Scientist: Which surface of the target does the binder cover?

Colleague: A helix and the neighboring loops and strands of a DUF1330 domain-containing protein from Verrucomicrobiaceae. Structures and binding effects here are computed, not measured.

Scientist: The target sequence is: MSLTAGDTSEKEASTKALKTESAAEQPEQKVQAKKPAYVIFTREKTLDQAELETYWKMVGASLEGHPMKVLSGYGPHEVLEGDKTEGVVIAEFPSMEAAKAWYDSPAYRAAREHRFKGAVYRGILVEATPAPQ

The starting minibinder is: QDELDRVFEEQLRLNSRFLSEEEKRLFVELYREVRRAMKEKNAKKRIIRVHESFSRKLRENRRSEMFIAISSQFFKILIRIYRRLNSQ

Co-folded model of the target and the binder:
């Protein structure tokens, strides 16, 4: 697998750590221009199909009140490089904060316990690249 | 609007983000077949046959694992409601 998810996660964490470069908060109008965020799940190995199916039955309800847009939900895929994967979910939220609000929500926390028992996943949250100037 | 319609609409709403437009149409078709089966003699057996036929069709057309699971969950809910309404 040639995708380095760890680099992406480290880059996002480093970006947040650097936002305190001057002494003050960022109080300006830029607060209104939020970038989309992408959640990427790859299912590497199914461990317990019944638990995975329980997860799927709960995930729809976990999204109530959360602005997820599914870009691909286990659509047909082809592995171009690296180890095989069983399937891929790509979803978009209007911001990193919106994605985290869903991921950490009580409803999703309950659902994801079944995902953890049901399969080995890689999960990545990444902010959209800024538009060219 | 009766209880079955309310449950169907809620299931479609909760899961719609994971369904293509064609899968939404198939989900509506599934529900209508179940409603027809509920009005027939031996409704319980016919509902089960609808589920089995639908599940086989989904697998033959290589529908996603998620859509298959959503559909199976819906059948389980409908059978539970049917049993309650026709109390044993």
């Amino acid at each position: 697998m040639s995708l380095t998810a760890g680099d992406t996660s480290e880059k996002e964490a480093s970006t947040k750590a650097l936002k305190t470069e001057s002494a003050a908060e960022q109080p300006e109008q830029k607060v209104q221009a939020k970038k989309p965020a992408y959640v990427i799940f790859t299912r590497e190995k199914t461990l317990d199909q019944a638990e995975l199916e329980t997860y799927w039955k709960m995930v729809g309800a976990s999204l109530e009140g959360h602005p997820m847009k599914v870009l691909s939900g286990y659509g047909p895929h082809e592995v171009l490089e690296g180890d095989k994967t069983e399937g891929v979910v790509i979803a978009e939220f209007p911001s990193m904060e919106a994605a985290k609000a869903w991921y950490d929500s009580p409803a999703y926390r309950a659902a994801r316990e079944h995902r953890f028992k049901g399969a080995v996943y890689r999960g990545i949250l990444v902010e959209a690249t800024p538009a060219p100037q | 609007q009766d209880e079955l319609d309310r449950v169907f609409e809620e299931q479609l709403r909760l899961n719609s983000r994971f369904l293509s437009e064609e899968e939404k149409r198939l989900f509506v078709e599934l529900y209508r077949e179940v409603r027809r089966a509920m009005k027939e003699k031996n409704a319980k057996k016919r509902i089960i046959r609808v589920h089995e036929s639908f599940s086989r069709k989904l697998r033959e057309n290589r529908r996603s694992e998620m859509f298959i699971a959503i559909s199976s969950q819906f059948f389980k809910i409908l059978i539970r409601i049917y049993r309650r309404l026709n109390s044993q």

How do they meet?

Colleague: The binder's first helix lies against target Val59, Gly60, Ala61, Leu63 and Val70, with binder Arg13 pairing with target Glu64. Its fourth helix meets target Arg43, Trp56, Lys57 and Tyr74. Each mutant is compared with the reference, the best design so far.

Scientist: What do the binder edits E65N and M66F do?

Colleague: They are predicted to impair binding. Binder Glu65 forms a salt bridge with target Arg43, and binder Met66 touches target Tyr74. The edits remove a charge and add a rigid ring, leaving no reliable pose.

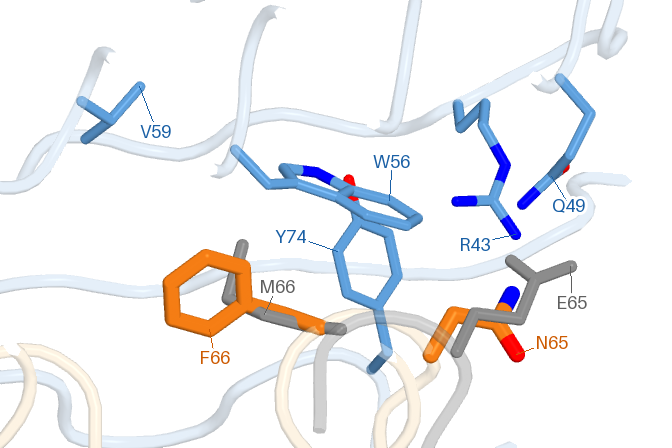
E65N and M66F near target Arg43, Trp56 and Tyr74, with old side chains gray, new ones orange and target residues blue. Each close-up shows one of several predicted models, with close polar atoms joined by dashes; a bond that most other predictions lack is treated as absent in the text.

Scientist: And R13K, E65Q, A69H and Q73L?

Colleague: This mutant is also predicted to impair binding, and its placement is uncertain. It alters both salt-bridging residues and the contact with target Lys57, while histidine may crowd target Trp56 where alanine fits.

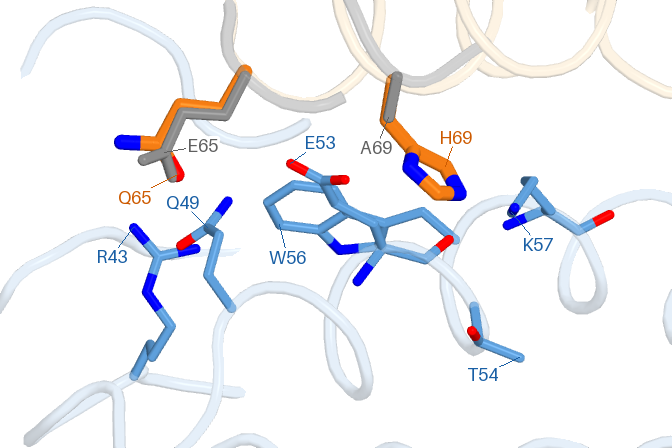
E65Q and A69H, overlaid on the earlier pose, near target Arg43, Trp56 and Lys57.

Scientist: What about F18I with E65A?

Colleague: Predicted binding is about unchanged. Binder Ile18 keeps target Val59 and Val70 but loses Leu63. Binder Ala65 still touches target Trp56 without bridging to Arg43, so that bridge seems dispensable here.

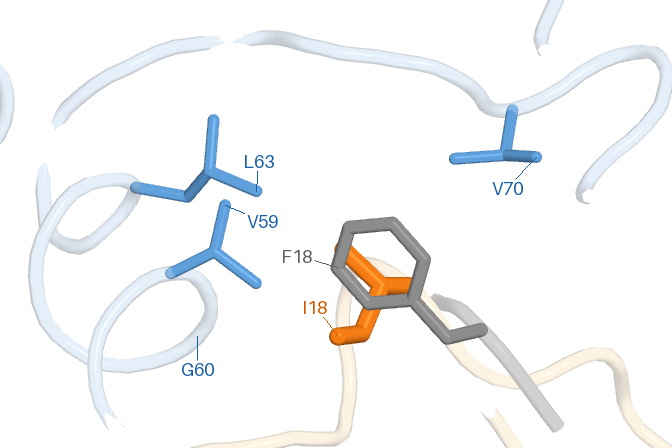
F18I beside target Val59, Leu63 and Val70.

Scientist: F18M with E65R?

Colleague: The pair is predicted to impair binding. No dependable pose emerges, but arginine would put a positive charge where the binder faces target Arg43, a plausible source of repulsion.

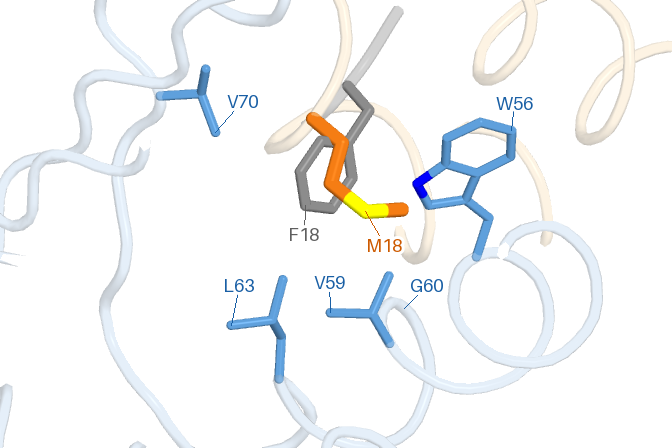
F18M beside target Val59, Leu63 and Val70.

Scientist: How about L14R, R17Q, F18Y and Q73Y?

Colleague: Together they are predicted to impair binding, with no clear docking. Three fall on the first helix's contact face, including binder Arg17, which hydrogen-bonds to the backbone of target His66 and Met68. Glutamine may be too short for that.

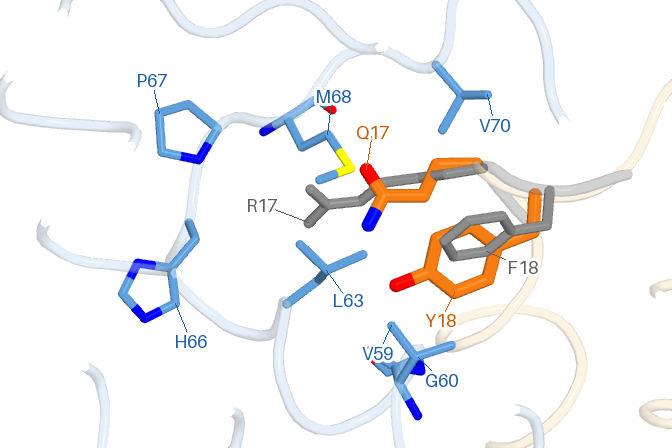
F18Y and R17Q, overlaid on the earlier pose, near target Leu63, His66 and Met68.

Scientist: R17L, S20I, L78F and R80E?

Colleague: These are predicted to impair binding and leave the pose unresolved. Only Arg17 among these binder residues has steady target contacts, and a leucine side chain cannot supply its hydrogen bonds.

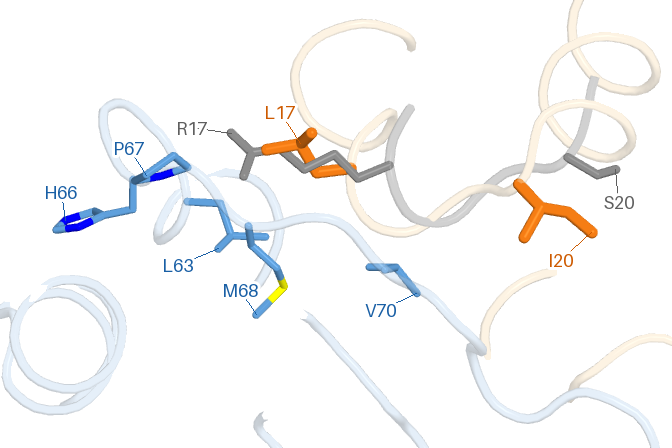
R17L and S20I near target Leu63, His66, Met68 and Val70.

Scientist: And R17L with L14S?

Colleague: That combination is predicted to impair binding too, without a trustworthy pose. Besides removing the arginine, it shrinks the leucine covering target Gly60 and Ala61, probably costing nonpolar contact.

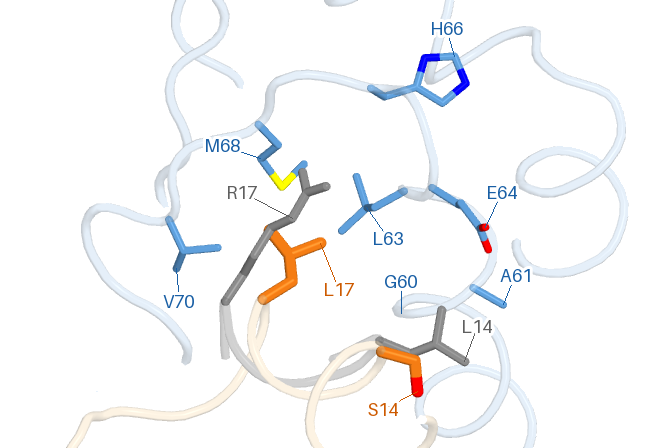
R17L and L14S, overlaid on the earlier pose, near target Gly60, Ala61 and Leu63.

Scientist: What happens with S20V and E65D?

Colleague: They are predicted to improve binding greatly, and this mutant becomes the reference. Binder Val20 rests on target Val70, giving that loop position a nonpolar contact serine lacks. The shorter Asp65 keeps the bridge to target Arg43 but leaves Trp56. The pose shifts: binder Phe18 loses target Val70, and binder Arg17 trades a backbone hydrogen bond to target Met68 for one to Gly60. Neither edit can take sole credit.

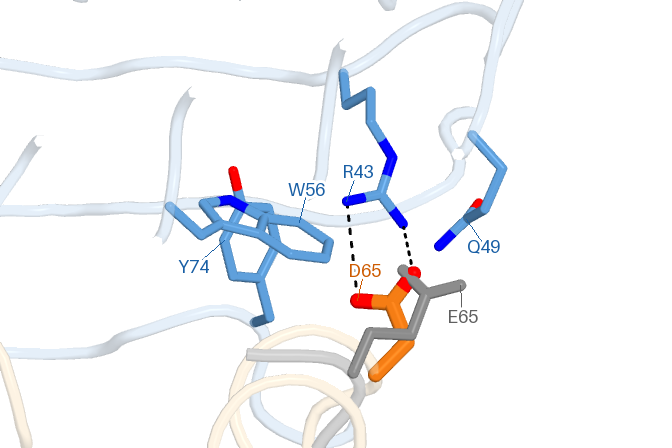
E65D near target Arg43, Trp56 and Tyr74.

Scientist: L19I with A69N?

Colleague: The pair is predicted to impair binding severely, with no settled pose. Binder Leu19 only grazes target Val70, whereas binder Ala69 nestles against target Glu53 and Trp56, where a larger polar group may not fit.

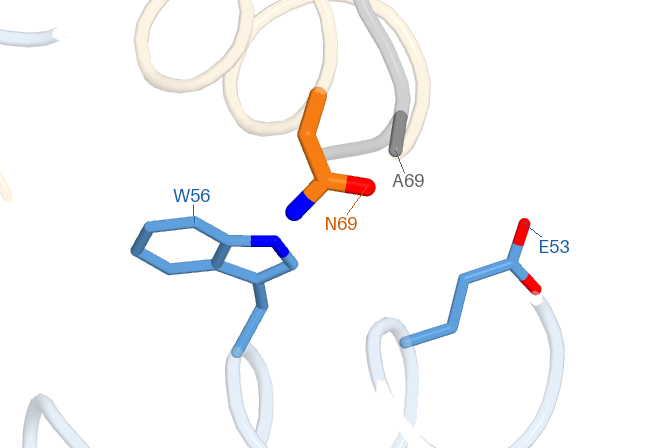
A69N beside target Glu53 and Trp56.

Scientist: N42G and I70L?

Colleague: They are predicted to improve binding, and both are carried forward. Binder Leu70 reaches target Trp56 and Lys57, which isoleucine does not steadily touch. Its different branching may suit that surface, though the loop glycine could contribute without touching the target.

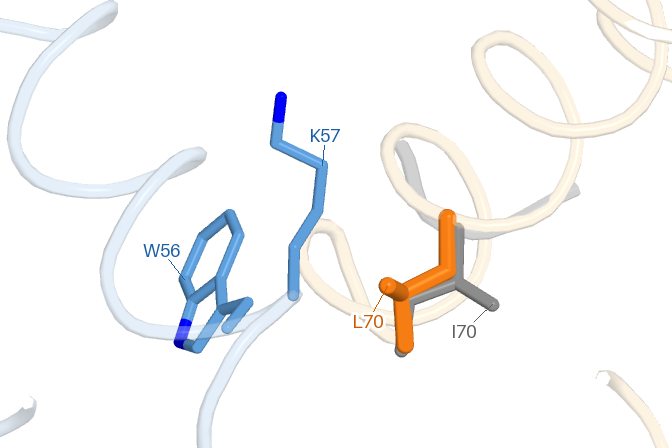
I70L beside target Trp56 and Lys57.

Scientist: What of L14A, R17K, F18Y and R62L?

Colleague: This set is predicted to impair binding sharply, and the docking is unclear. Alanine offers target Gly60 less cover, lysine has fewer hydrogen-bond donors than arginine, and tyrosine brings a hydroxyl toward nonpolar target Val59 and Leu63. Binder Arg62 only brushes target Pro76.

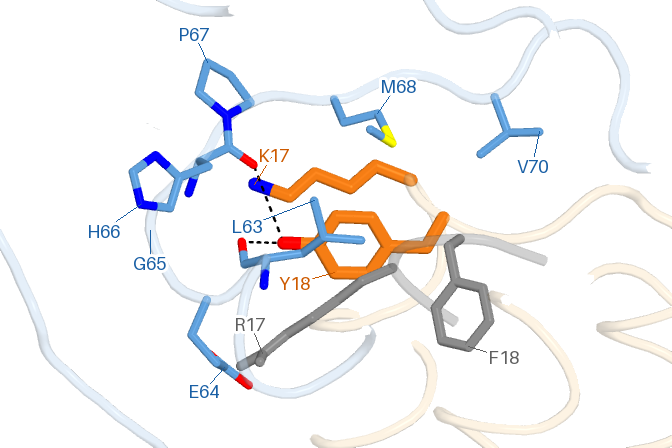
F18Y and R17K near target Leu63, Glu64 and Val70.

Scientist: L14R with L85M?

Colleague: The edits are predicted to impair binding. Binder Arg14 gives up leucine's packing against target Gly60 for a hydrogen bond to the backbone of target Lys57, perhaps a poor exchange. Binder position 85 has no steady contact either way.

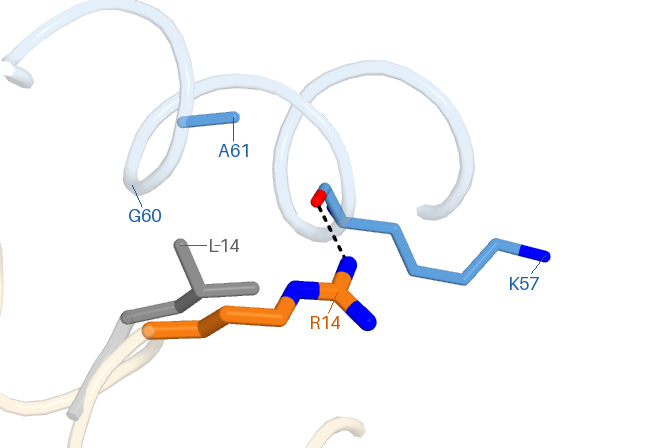
L14R near target Lys57, Gly60 and Ala61.

Scientist: L14R with R17L?

Colleague: These are likewise predicted to impair binding. Binder Arg14 merely skims the target helix. Binder Leu17 still touches target Leu63 and Glu64, but loses arginine's salt bridge to Glu64 and hydrogen bond to Gly60.

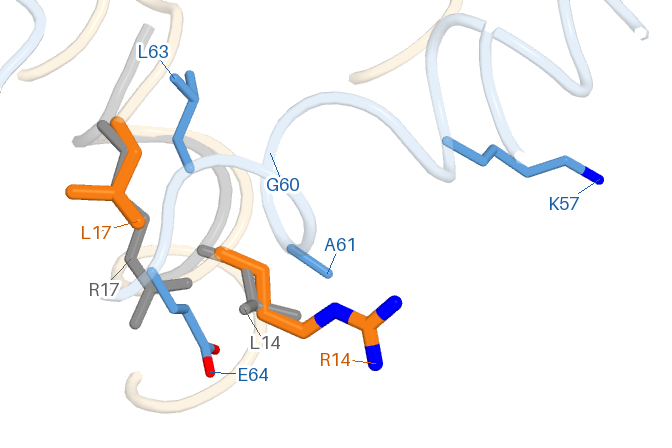
R17L and L14R near target Gly60, Leu63 and Glu64.

Scientist: And L14R with the binder's K57R?

Colleague: Again the mutant is predicted to impair binding. Binder Arg14 makes only glancing contact with target Lys57, Gly60 and Ala61. Binder position 57 has no steady contact, so the lost leucine packing is the likelier cause.

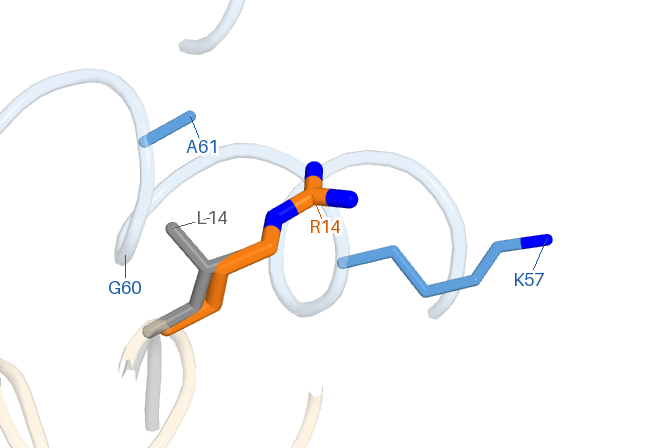
L14R beside target Lys57, Gly60 and Ala61.

Scientist: How do L14R, F18L, Q73Y and N86Q fare?

Colleague: They are predicted to improve binding, making this the reference. Binder Arg14 now sits against target Ala61, Leu18 holds target Val59 and Leu63, and Tyr73 lies along target Lys57. Gln86 has no steady contact. Binder Arg17 moves its backbone hydrogen bond from target Gly60 to His66, and Asp65 gains target Trp56. Arginine at binder position 14 seems to depend on its neighbors, perhaps the smaller Leu18, but no edit is isolated.

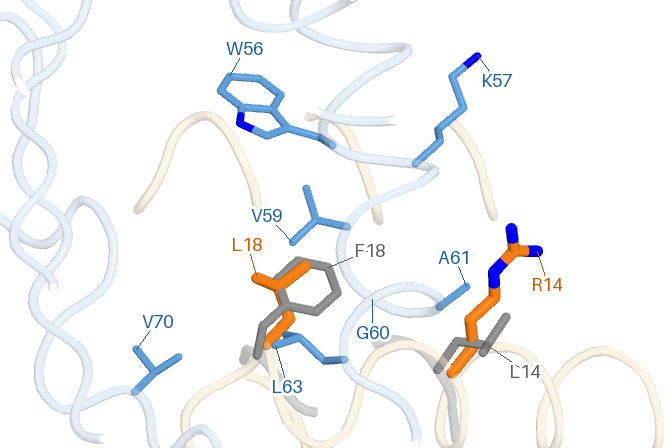
F18L and L14R near target Val59, Ala61 and Leu63.

Scientist: R13A, L18V, M66V and A69F?

Colleague: They are predicted to impair binding heavily, leaving no credible pose. Alanine removes binder Arg13's bridge to target Glu64, the valines shorten side chains that reach target Leu63 and Tyr74, and phenylalanine probably crowds target Trp56.

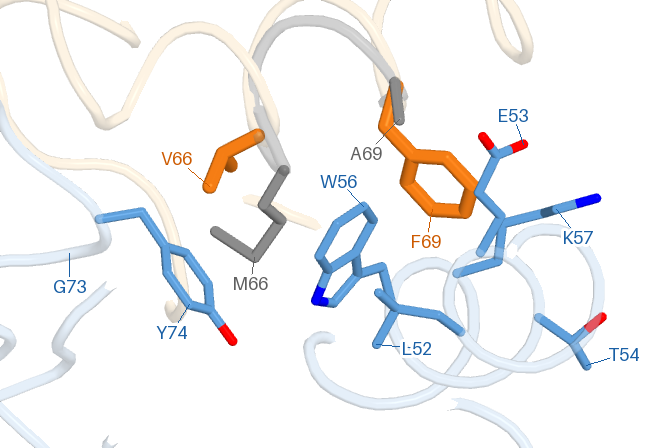
A69F and M66V, overlaid on the earlier pose, near target Glu53, Trp56 and Tyr74.

Scientist: I47L with K57R?

Colleague: They are predicted to make little difference, so the reference stays. Both are conservative swaps in the binder's third helix, without steady target contact before or after.

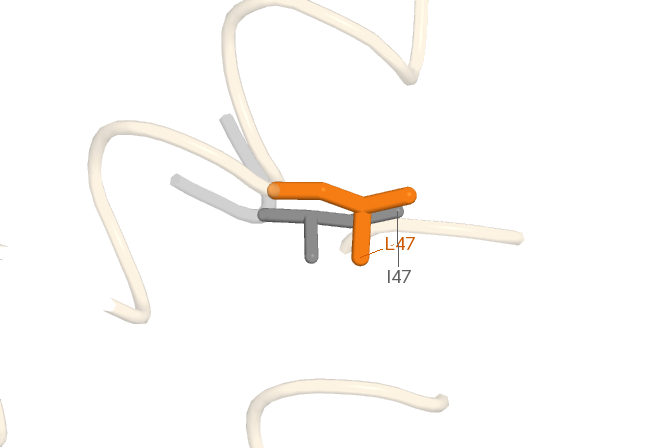
I47L, with no target residue close enough to draw.

Scientist: L18M, L19F, S55E and Y73N?

Colleague: Predicted binding stays roughly level, and they are not kept. Binder Met18 keeps target Val59 and swaps Leu63 for Gly60. Binder Phe19 grazes target Val70 as Val20 loses it, Asn73 still meets target Lys57, and Glu55 has no steady contact. Gains and losses may cancel.

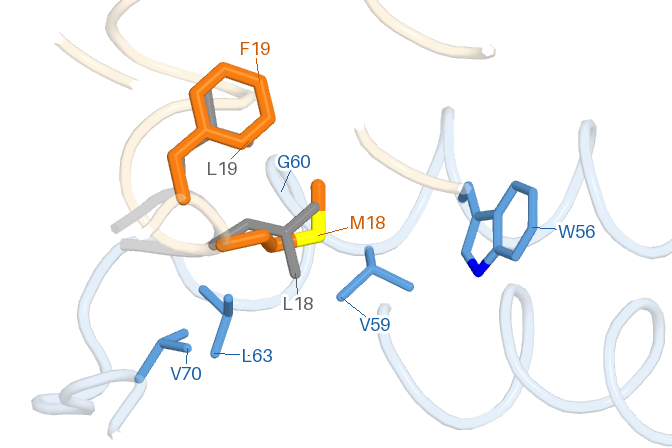
L18M and L19F near target Val59, Gly60 and Val70.

Scientist: Which design is best overall?

Colleague: The one carrying L14R, F18L, S20V, N42G, E65D, I70L, Q73Y and N86Q. It is predicted to bind far better than the start, with a confidently modelled interface.

Its sequence is: QDELDRVFEEQLRRNSRLLVEEEKRLFVELYREVRRAMKEKGAKKRIIRVHESFSRKLRENRRSDMFIALSSYFFKILIRIYRRLQSQ

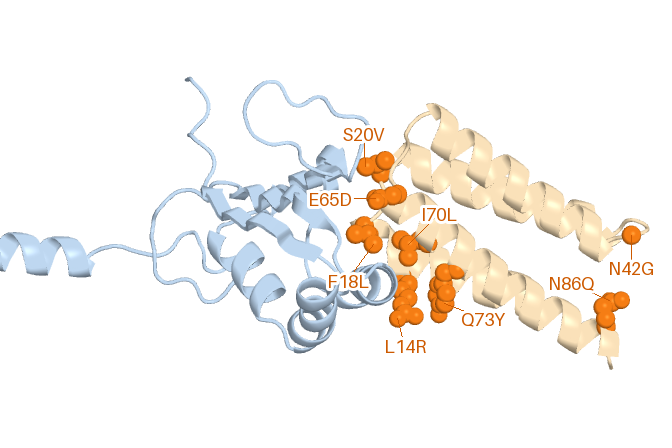
The final complex, with the target pale blue, the binder pale orange and side chains that differ from the start as orange spheres.

Scientist: So what does this target want from a binder?

Colleague: The predictions favor nonpolar cover flanked by charge pairs. On the binder's first helix, that means Arg13 for target Glu64, Arg17 for backbone hydrogen bonds around target His66, and a hydrophobic residue such as Leu18 for target Val59 and Leu63. Binder Val20 then covers target Val70.

On the fourth helix, they favor Asp65 facing target Arg43, with Met66, a small Ala69 and Leu70 around target Trp56. Binder Tyr73 meets target Lys57, although asparagine appears tolerable.

They argue against replacing binder Arg17, enlarging Ala69, or putting tyrosine at binder position 18 or positive charge at 65. Arginine at 14 is favored only in the final combination. Every mutant carries several edits, so these single-position preferences remain inferences.